Which substitutions help a nanobody on a greasy, charge-dotted patch of germination protease?

The target is germination protease from Eubacteriales, the enzyme that breaks down small acid-soluble proteins when a spore germinates. The binder is a nanobody of 121 residues. The chemical problem is a mixed surface: oily side chains that want to be covered, set among acidic, basic and histidine groups that want polar partners. A binder has to satisfy both without crowding itself off the surface. None of the proteins here was made or assayed; the structures and the binding effects alike are computed.

Target sequence: MVGLGNRAITPDNIGPKAADQTMVTRHLVERVPEHFGSFRPVAALAAGVLGTTGMESGELVRAVAETLRPACVIAVDALASRSLRRVCRTIQLADTGITPGSGVGNARAALNAETLGVPVIAVGVPTVVDAATLTCDVLAEAGKGELNPAALQGAGDGLIVTPKDIDTQVHDLAKVIGYGINLALHTGLTIEDVELFLS
Starting nanobody: QVQLVETGGGSVQAGDSLTLSCAASERLTGKYSVGWYRQVPGKEREPVAALIYIGSITNYADSVEGRFTISRDNAKNTMYLRMSSLKPEDTAVYYCAAIRYSNYPDLYSYWGQGTQVTVSS

Here is the predicted structure of the unmutated complex.
């Protein structure tokens, strides 16, 4: 499992927060196989961002994947929404991978089966809307017709909008994602079992 | 500092049953896995049975599977190994162990002093 995004930025920290909620077992399976040999080996990483680590997150993830040789990578990241109605309302799953930073016009190399050499499952949550998209949605709801978002470029560029309660929503969604990953990877465990492990 | 004390060892005949007890000095939470190991003089210590508290997952060595049962009593902070259909090959010193798993770089393990089991033919 890899958590993408900047831990210091609330609408971008869902990946790191989901990594903190992940039940890690790889070291137990390797060091104490007589106890944990039946467990799925799980490792987790909050990859960080170029501005805080000096490394592209994709470079770090690829280096770790080459060393650990996992059966798959689960990548968790925040997304930009195209719709106000979807912000913090959906958890999106894909098997085609993820491109870090694409939602904010800062696209990096994709994380997918081609770039990592292993299957990649992407888990994304829309946490922000750009100001131009928000303006189009508001005008459409007010009955002003549909506007082309490109016509609004330059008027709200570099501005992103997030809910007032984003801290609570990201916290809750990161827990939901963490529980979903843990129950999917550790079949036969209950939510209570996972909570006891992480406590 | 977890302290473990094994009891219930002794001498028995082949085919008999024996139950070992391991009392812990404190309550072992779901952050622990517990197990039984045995050692014949001149050989390395080998795993016998393990119990992971979460999910109540048990593991057994092939040589004891179907004959030995690991269990626990949380109210008494005690772990058990019920040994049935004992063979002379089961003669060893039996140790209980507790392993605290965490996100720290090192795993902690705690060992008892051991209890002798002797199985005569």
């Amino acid at each position: 499992m890899v958590g993408l995004g900047n831990r210091a930025i609330t609408p971008d920290n869902i990946g790191p927060k989901a990594a903190d909620q992940t039940m890690v077992t790889r070291h137990l399976v390797e060091r104490v196989p007589e106890h944990f040999g039946s467990f799925r080996p799980v490792a987790a990483l909050a990859a960080g961002v170029l501005g805080t680590t000096g490394m592209e997150s994709g470079e770090l993830v690829r280096a770790v994947a080459e060393t650990l040789r996992p059966a798959c990578v689960i990548a968790v990241d925040a997304l930009a929404s195209r719709s106000l109605r979807r912000v913090c309302r959906t958890i999106q799953l894909a098997d085609t991978g993820i491109t870090p930073g694409s939602g904010v016009g800062n696209a990096r190399a994709a994380l997918n089966a081609e770039t990592l050499g292993v299957p990649v499952i992407a888990v994304g949550v829309p946490t922000v809307v750009d100001a131009a998209t928000l303006t189009c949605d508001v005008l459409a709801e007010a009955g002003k017709g549909e506007l082309n978002p490109a016509a609004l470029q330059g008027a709200g560029d570099g501005l992103i909008v997030t809910p007032k309660d984003i801290d609570t929503q990201v916290h809750d969604l990161a827990k939901v994602i963490g529980y979903g990953i843990n129950l999917a990877l550790h079949t036969g465990l209950t939510i209570e079992d996972v909570e006891l492990f992480l406590s | 500092q977890v302290q473990l004390v094994e009891t219930g060892g002794g001498s028995v005949q082949a085919g008999d049953s024996l139950t070992l007890s391991c009392a812990a000095s404190e309550r072992l939470t779901g952050k622990y896995s517990v197990g039984w190991y045995r050692q014949v003089p001149g050989k390395e210590r080998e795993p016998v049975a393990a119990l992971i508290y979460i999910g109540s997952i048990t593991n057994y060595a092939d040589s004891v599977e179907g004959r030995f049962t690991i269990s626990r009593d949380n109210a008494k902070n005690t772990m058990y190994l019920r040994m049935s259909s004992l063979k002379p090959e089961d003669t060893a010193v039996y140790y209980c162990a507790a392993i605290r798993y965490s996100n720290y770089p090192d795993l902690y393990s705690y060992w008892g002093q051991g209890t002798q089991v002797t199985v005569s033919s």

Numbering runs straight along each chain, so it will not match the usual antibody schemes. The target site combines Leu28, Phe36, Phe39, Leu196 and Phe197 with His27, Arg31, Glu34, His35 and Asp193. In the starting model, the nanobody's CDR1 and framework mostly addressed Glu34 and His35, CDR2 spanned His35 to Phe197, and CDR3 covered Leu28, His35, Phe36 and Phe197. Each candidate below is compared with the parent sequence, meaning the best design up to that point.

1. The first candidate carried serine in place of Asn59 (CDR2) and serine in place of Ile99 (CDR3). Incorporating the two together was predicted to reduce affinity severely. In the parent sequence, the Asn59 side chain hydrogen-bonded to the backbone of target His35, and Ile99 packed against the same histidine. The model gave no trustworthy placement for the double variant, so its new contacts can't be read. A likely factor is that serine at 99 is too small and polar to replace an oily contact, but the two substitutions were not separated.

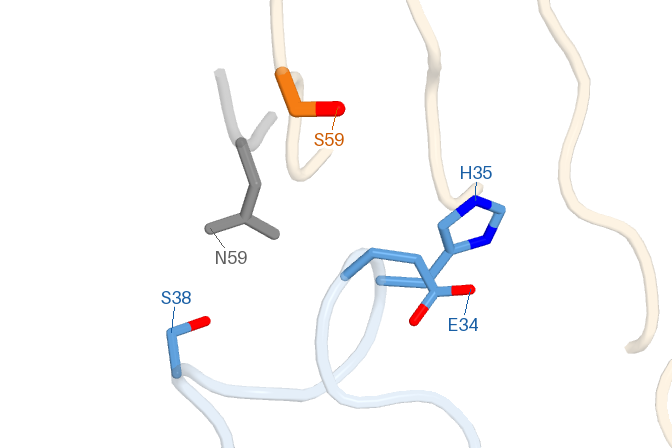
Close-up of serine in place of Asn59, with target residues Glu34, His35 and Ser38; the old side chain is gray, the new one orange and the target blue. These views use one predicted model apiece and draw its polar contacts as dashes; some don't hold up in repeat predictions, and the text doesn't count them.

2. Next came valine in place of Ile54 (CDR2) with methionine in place of Leu107 (CDR3). The double variant showed essentially unchanged predicted binding to the target, so the parent sequence stayed as it was. Ile54 had packed on Leu189, Asp193, Leu196 and Phe197; Val54 kept all but Leu189. At 107, the contact moved from Leu28 to Val32. Both replacements were still hydrophobic, which probably explains why so little changed.

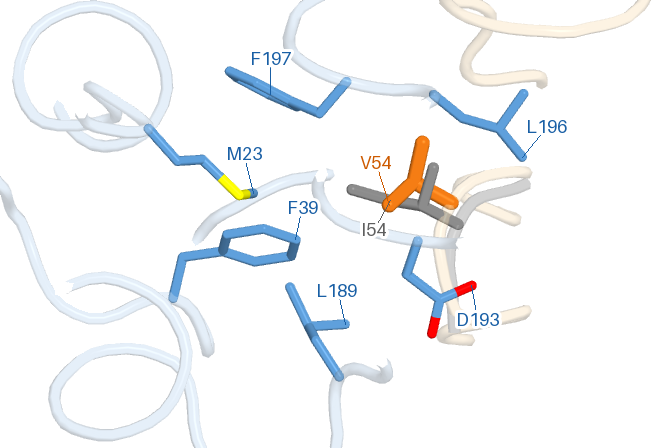
Close-up of valine in place of Ile54, with target residues Met23, Phe39, Leu189, Asp193, Leu196 and Phe197.

3. This candidate put tyrosine in place of Ala50 and leucine in place of Gly55, both in CDR2. If the binder were edited this way, it was predicted to bind the target far less strongly. Ala50 had packed on His35, while the backbone of Gly55 had hydrogen-bonded to Asp193. No dependable pose came back for the variant. Both new side chains are much bulkier than the old ones, so crowding is a reasonable inference, though the pair does not show which position mattered more.

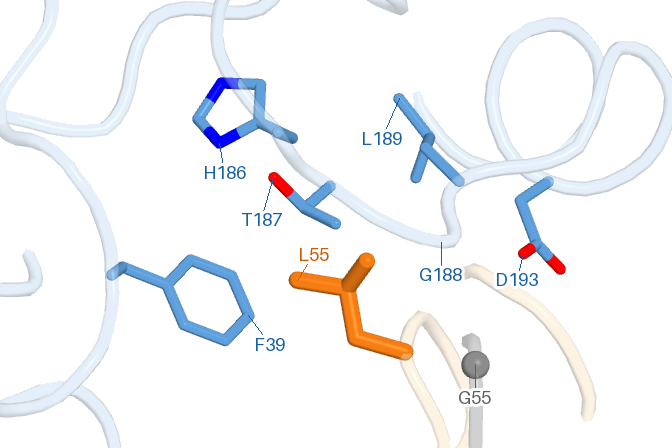
Close-up of leucine in place of Gly55, with target residues Phe39, His186, Thr187, Gly188, Leu189 and Asp193.

4. A single substitution followed: glutamate in place of Gly35 in CDR1. On this prediction, the change would make binding much weaker. Gly35 had only grazed target His35, so little direct contact was at stake. The glutamate variant had no reliable modelled position. An acid near a histidine can sound attractive on paper, but the likelier story is that this spot has no room for a long side chain.

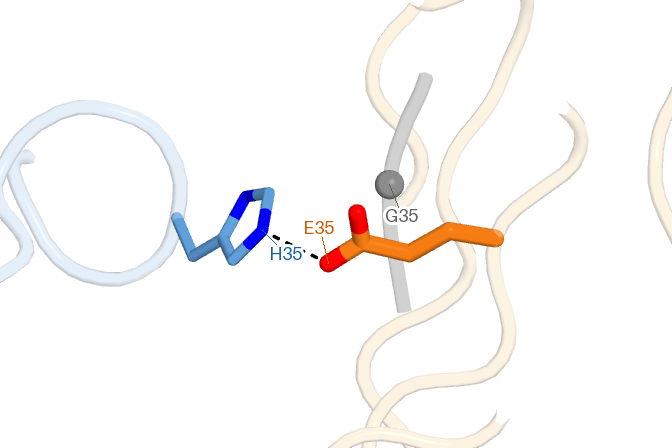
Close-up of glutamate in place of Gly35, with target residue His35.

5. Here the only substitution was glycine in place of Ala50, in CDR2. Incorporating it was predicted to reduce affinity, plainly but not drastically. The alanine methyl had packed on His35; with glycine, only a marginal touch on that histidine remained. The simplest inference is that losing even this small nonpolar group cost useful contact.

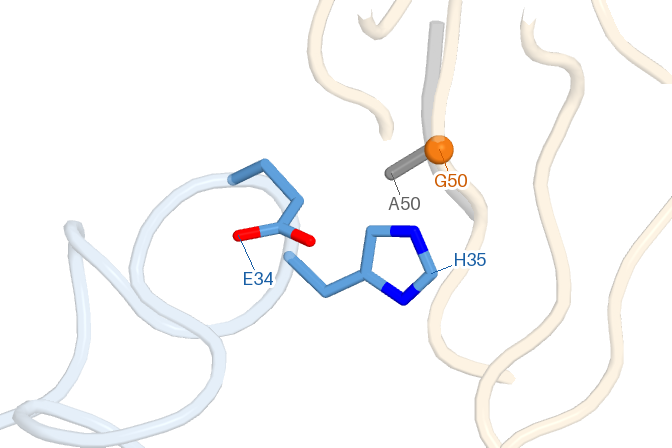
Close-up of glycine in place of Ala50, with target residues Glu34 and His35.

6. Position 59 in CDR2 returned, this time with histidine in place of Asn59 and nothing else altered. The variant showed about the same predicted binding to the target, and the parent sequence was retained. His59 kept the side-chain hydrogen bond to the backbone of His35, then added packing on His35 and Ser38 and a hydrogen bond to Ser38. Those extra contacts brought no predicted gain, and the contact list does not say why.

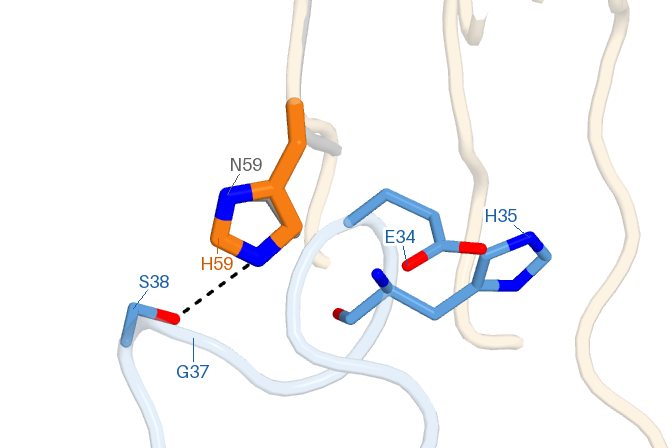
Close-up of histidine in place of Asn59, with target residues Glu34, His35, Gly37 and Ser38.

7. Glutamine in place of Gly35 tested the same CDR1 position with a neutral side chain. If the binder were edited this way, it was predicted to bind the target far less strongly. Again the glycine's faint touch on His35 was replaced by a variant with no credible placement. Glutamine is about as long as glutamate but uncharged, so size looks like a better shared explanation than charge.

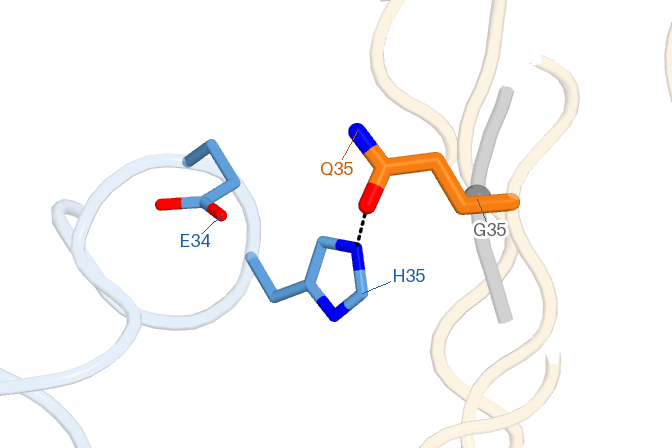
Close-up of glutamine in place of Gly35, with target residues Glu34 and His35.

8. The next pair was threonine in place of Ser33 (CDR1) and leucine in place of Ala50 (CDR2). On this prediction, the combination would make binding much weaker. Ser33 had hydrogen-bonded to His35 and packed on His35 and Phe36, with Ala50 beside it on His35. The variant's pose was too uncertain to interpret. Both substitutions add bulk next to the same histidine, so crowding is plausible, but the blame can't be divided.

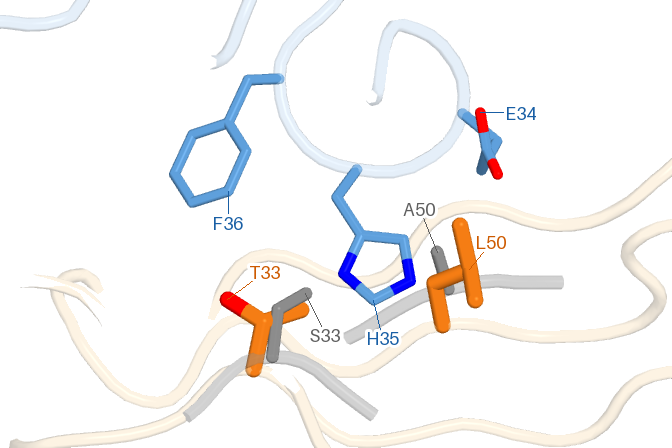
Close-up of threonine in place of Ser33 and leucine in place of Ala50, with target residues Glu34, His35 and Phe36.

9. Valine in place of Ile54 (CDR2) appeared again, now with asparagine in place of Leu107 (CDR3). Incorporating the pair was predicted to reduce affinity by a clear margin. Val54 held Leu189 and Asp193 but lost Leu196 and Phe197, while Asn107 made no lasting contact with the target. The same valine had been tolerated beside methionine at 107, which points towards the polar asparagine as the weaker choice, without proving it.

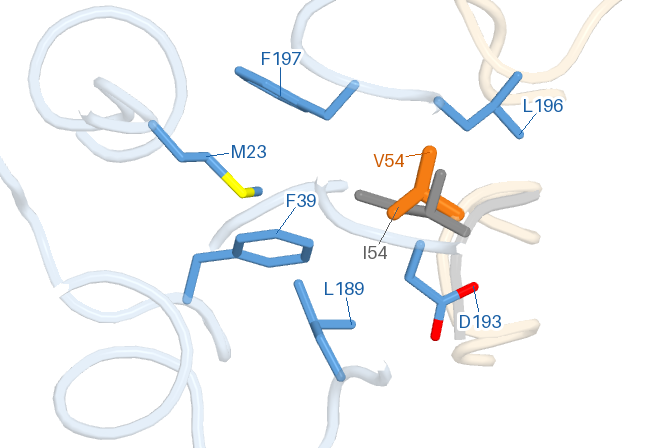
Close-up of valine in place of Ile54, with target residues Met23, Phe39, Leu189, Asp193, Leu196 and Phe197.

10. This candidate had phenylalanine in place of Tyr53 (CDR2) and isoleucine in place of Leu107 (CDR3). The double variant showed improved predicted binding to the target, and both substitutions were carried into the new parent sequence. Residue 53 had no stable target contact before or after. At 107, leucine had packed only on Leu28, whereas isoleucine packed on His27, Leu28, Arg31 and Val32. That broader nonpolar contact is a sensible explanation, although the contribution of Phe53 was never isolated.

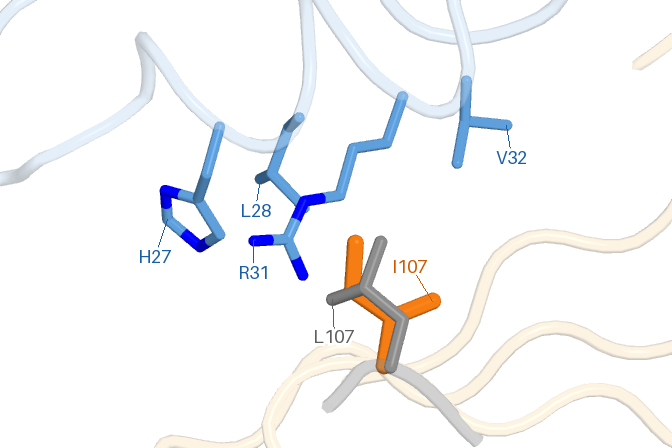
Close-up of isoleucine in place of Leu107, with target residues His27, Leu28, Arg31 and Val32.

11. On the updated parent sequence, the substitutions were phenylalanine in place of Lys31 (CDR1) and threonine in place of Ala50 (CDR2). If the binder were edited this way, it was predicted to bind the target far less strongly. The Lys31 side chain had hydrogen-bonded to the backbone of Ser199, and Ala50 had packed on His35. No firm pose emerged for the variant. Phenylalanine's side chain cannot form lysine's hydrogen bond, which may be part of the loss, but threonine at 50 changed at the same time.

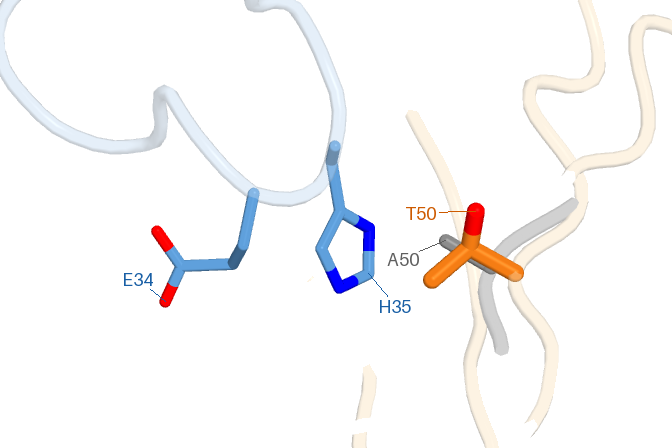
Close-up of threonine in place of Ala50, with target residues Glu34 and His35.

12. Glutamate in place of Gly35 (CDR1) came back, joined by leucine in place of Ile107 (CDR3). On this prediction, the pair would make binding much weaker. The model could not place the variant with any assurance, so the fate of Ile107's contacts with His27, Leu28, Arg31 and Val32 is unknown. Leucine at 107 was simply the starting residue, and glutamate at 35 had already done similar damage alone. The glutamate is therefore the likelier main cause.

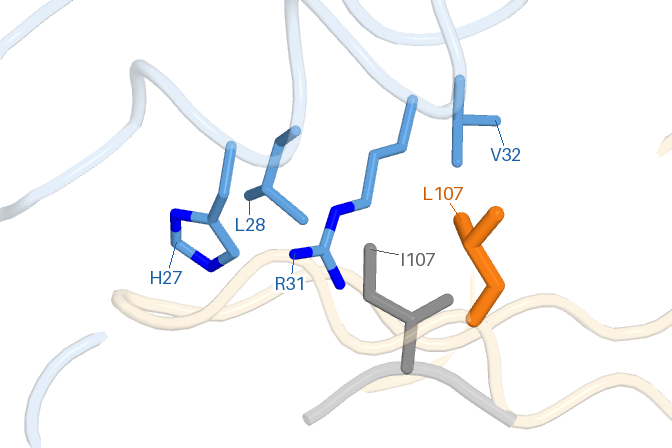
Close-up of leucine in place of Ile107, the variant laid onto the earlier design's pose, with target residues His27, Leu28, Arg31 and Val32.

13. A lone CDR2 substitution was next: valine in place of Ile52. Incorporating it was predicted to boost affinity, and it joined the parent sequence. Both the old isoleucine and the new valine packed on His35, Phe36 and Phe39. Since the listed contacts are identical, they do not explain the gain; they show only that the slightly smaller side chain still covered the same surface.

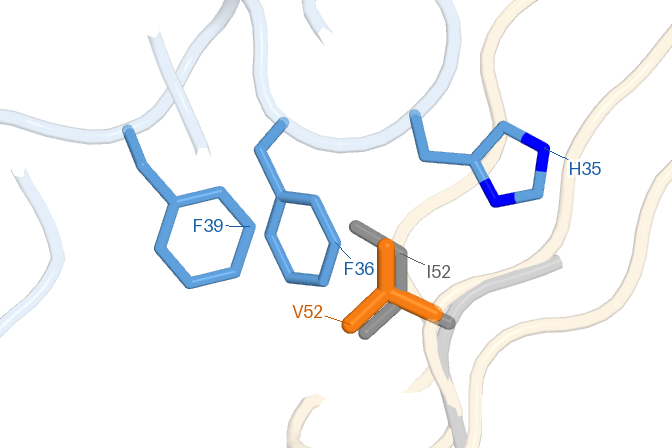
Close-up of valine in place of Ile52, with target residues His35, Phe36 and Phe39.

14. Two loop positions changed together: serine in place of Gly30 (CDR1) and glycine in place of Pro105 (CDR3). The double variant showed improved predicted binding to the target, so both were carried forward. Neither original residue had a steady contact. Ser30 now brushed Leu196, and Gly105 lightly met His27 and Arg31. Nearby, Lys31 gained packing on Phe197 and a side-chain hydrogen bond to its backbone, and Ile57 reached Leu189. In exchange, Lys31 lost packing on Ser199 and Ile107 lost His27. The Lys31 gains may have helped, but the pair can't be split.

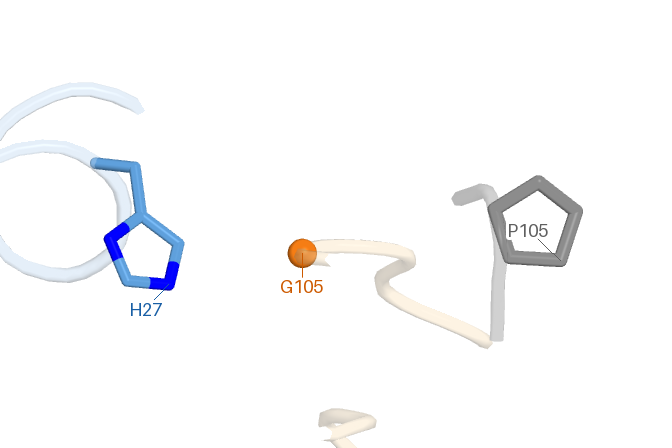
Close-up of glycine in place of Pro105, the old binder laid onto the new pose, with target residue His27.

15. Against that parent sequence, alanine in place of Ile54 was combined with valine in place of Gly55, both in CDR2. If the binder were edited this way, it was predicted to bind the target less strongly. Ala54 kept Leu196 and Phe197 but lost Asp193. Val55 packed on Phe39, Leu189, Asp193 and Phe197, yet the backbone hydrogen bond from residue 55 to Asp193 was gone. So were Lys31's packing on Phe197, Val52's on His35, and the Asn103 side chain's hydrogen bond to the backbone of Ser199. The added oily contact apparently did not repay the lost polar ones.

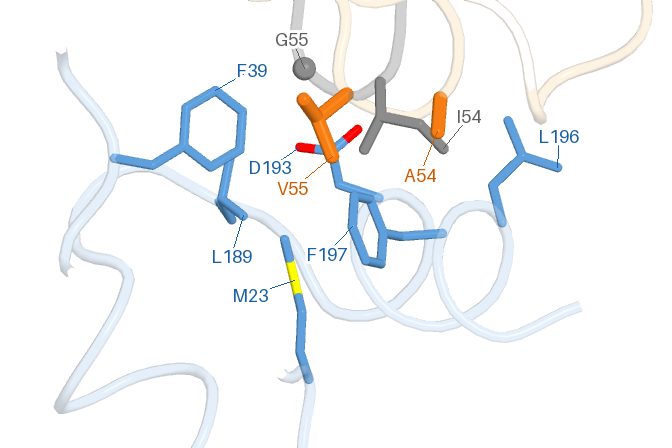
Close-up of alanine in place of Ile54 and valine in place of Gly55, with target residues Met23, Phe39, Leu189, Asp193, Leu196 and Phe197.

16. Tyrosine in place of Ile54 (CDR2) was tried alone. On this prediction, the substitution would make binding much weaker. Ile54 had packed on Asp193, Leu196 and Phe197; Tyr54 kept only Leu196. Phe53 picked up Met23, Phe39 and Leu189, but Gly55 lost its backbone hydrogen bond to Asp193, Asn103 lost its bond to the backbone of Ser199, and Lys31 no longer packed on Phe197. The larger, aromatic side chain probably fits this spot poorly and disturbs its neighbours.

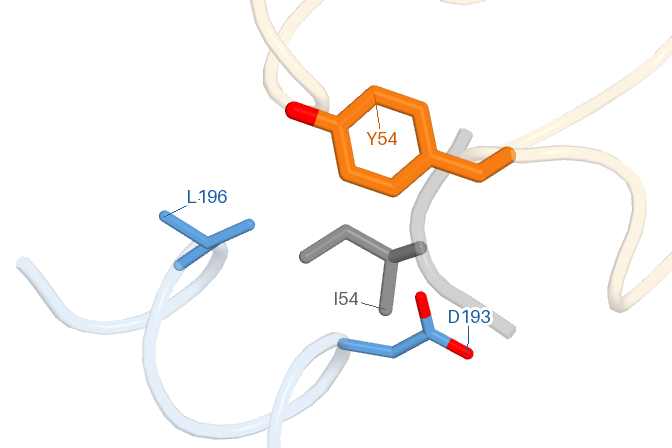
Close-up of tyrosine in place of Ile54, the old binder laid onto the new pose, with target residues Asp193 and Leu196.

17. The last candidate placed isoleucine in place of Ala50 and valine in place of Gly55, both in CDR2. Incorporating them was predicted to reduce affinity severely. Ile50 still packed on His35, and Val55 packed on Leu189, but the Gly55 backbone hydrogen bond to Asp193 disappeared. Lys31 also lost Phe197, Ser33 lost Phe36, and Tyr37 lost its hydrogen bond to Glu34. Added bulk probably disrupted the surrounding contacts, with the two positions' shares unresolved.

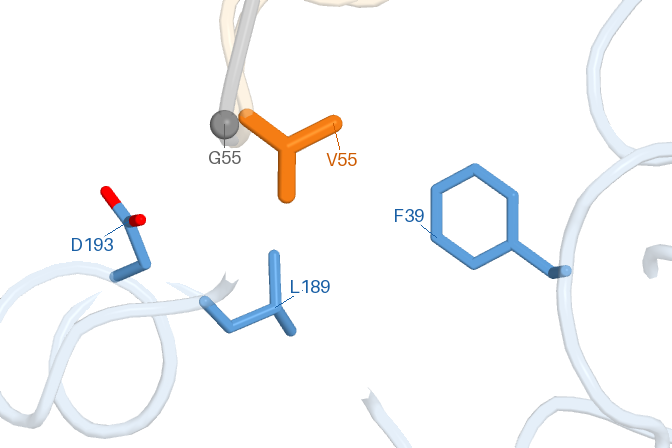
Close-up of valine in place of Gly55, with target residues Phe39, Leu189 and Asp193.

The parent sequence from candidate 14 therefore finished as the overall best, with predicted binding far stronger than the starting design's. It carries Ser30, Val52, Phe53, Gly105 and Ile107.

Final sequence: QVQLVETGGGSVQAGDSLTLSCAASERLTSKYSVGWYRQVPGKEREPVAALVFIGSITNYADSVEGRFTISRDNAKNTMYLRMSSLKPEDTAVYYCAAIRYSNYGDIYSYWGQGTQVTVSS

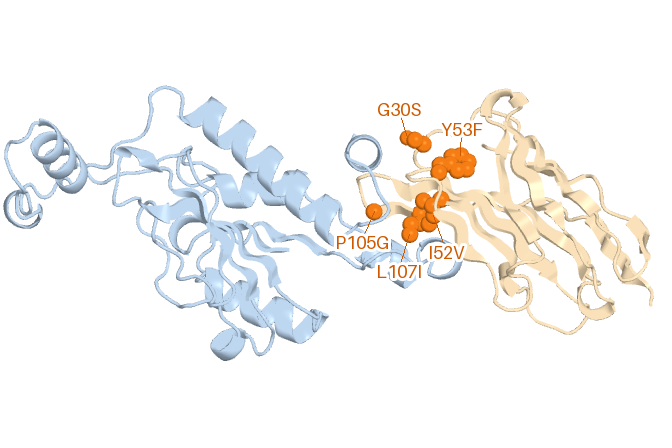
The whole final complex, with the target pale blue, the binder pale orange and the side chains that differ from the start shown as orange spheres.

So what does this target want from a binder? The predictions favor a compact, mostly nonpolar CDR2 held in place by a few polar contacts. Position 52 suits valine over Phe36 and Phe39. Position 54 wants a mid-sized aliphatic side chain facing Leu196 and Phe197: isoleucine served best, valine was tolerated in one pairing, and tyrosine was clearly poor. Position 107 also favors a hydrophobic residue, with isoleucine giving the broadest contact around Leu28, Arg31 and Val32, and asparagine looking unsuitable.

Small residues matter just as much. Keep glycine at 35, where both long side chains failed on their own. Keep alanine at 50: glycine alone was worse, and every larger residue tried there came with a large predicted loss, though always beside another substitution. Glycine at 55 is also the safer choice, since its backbone can bond to Asp193, but its replacements were never tested singly.

For polar contacts, the models favor Lys31 and Asn103 reaching the backbone at the target's tail end, Ser33 and Tyr37 meeting His35, and Tyr37 also meeting Glu34. At 59, asparagine and histidine looked interchangeable. The main things to avoid are bulk at the tight positions and trading an anchoring hydrogen bond for extra greasy contact.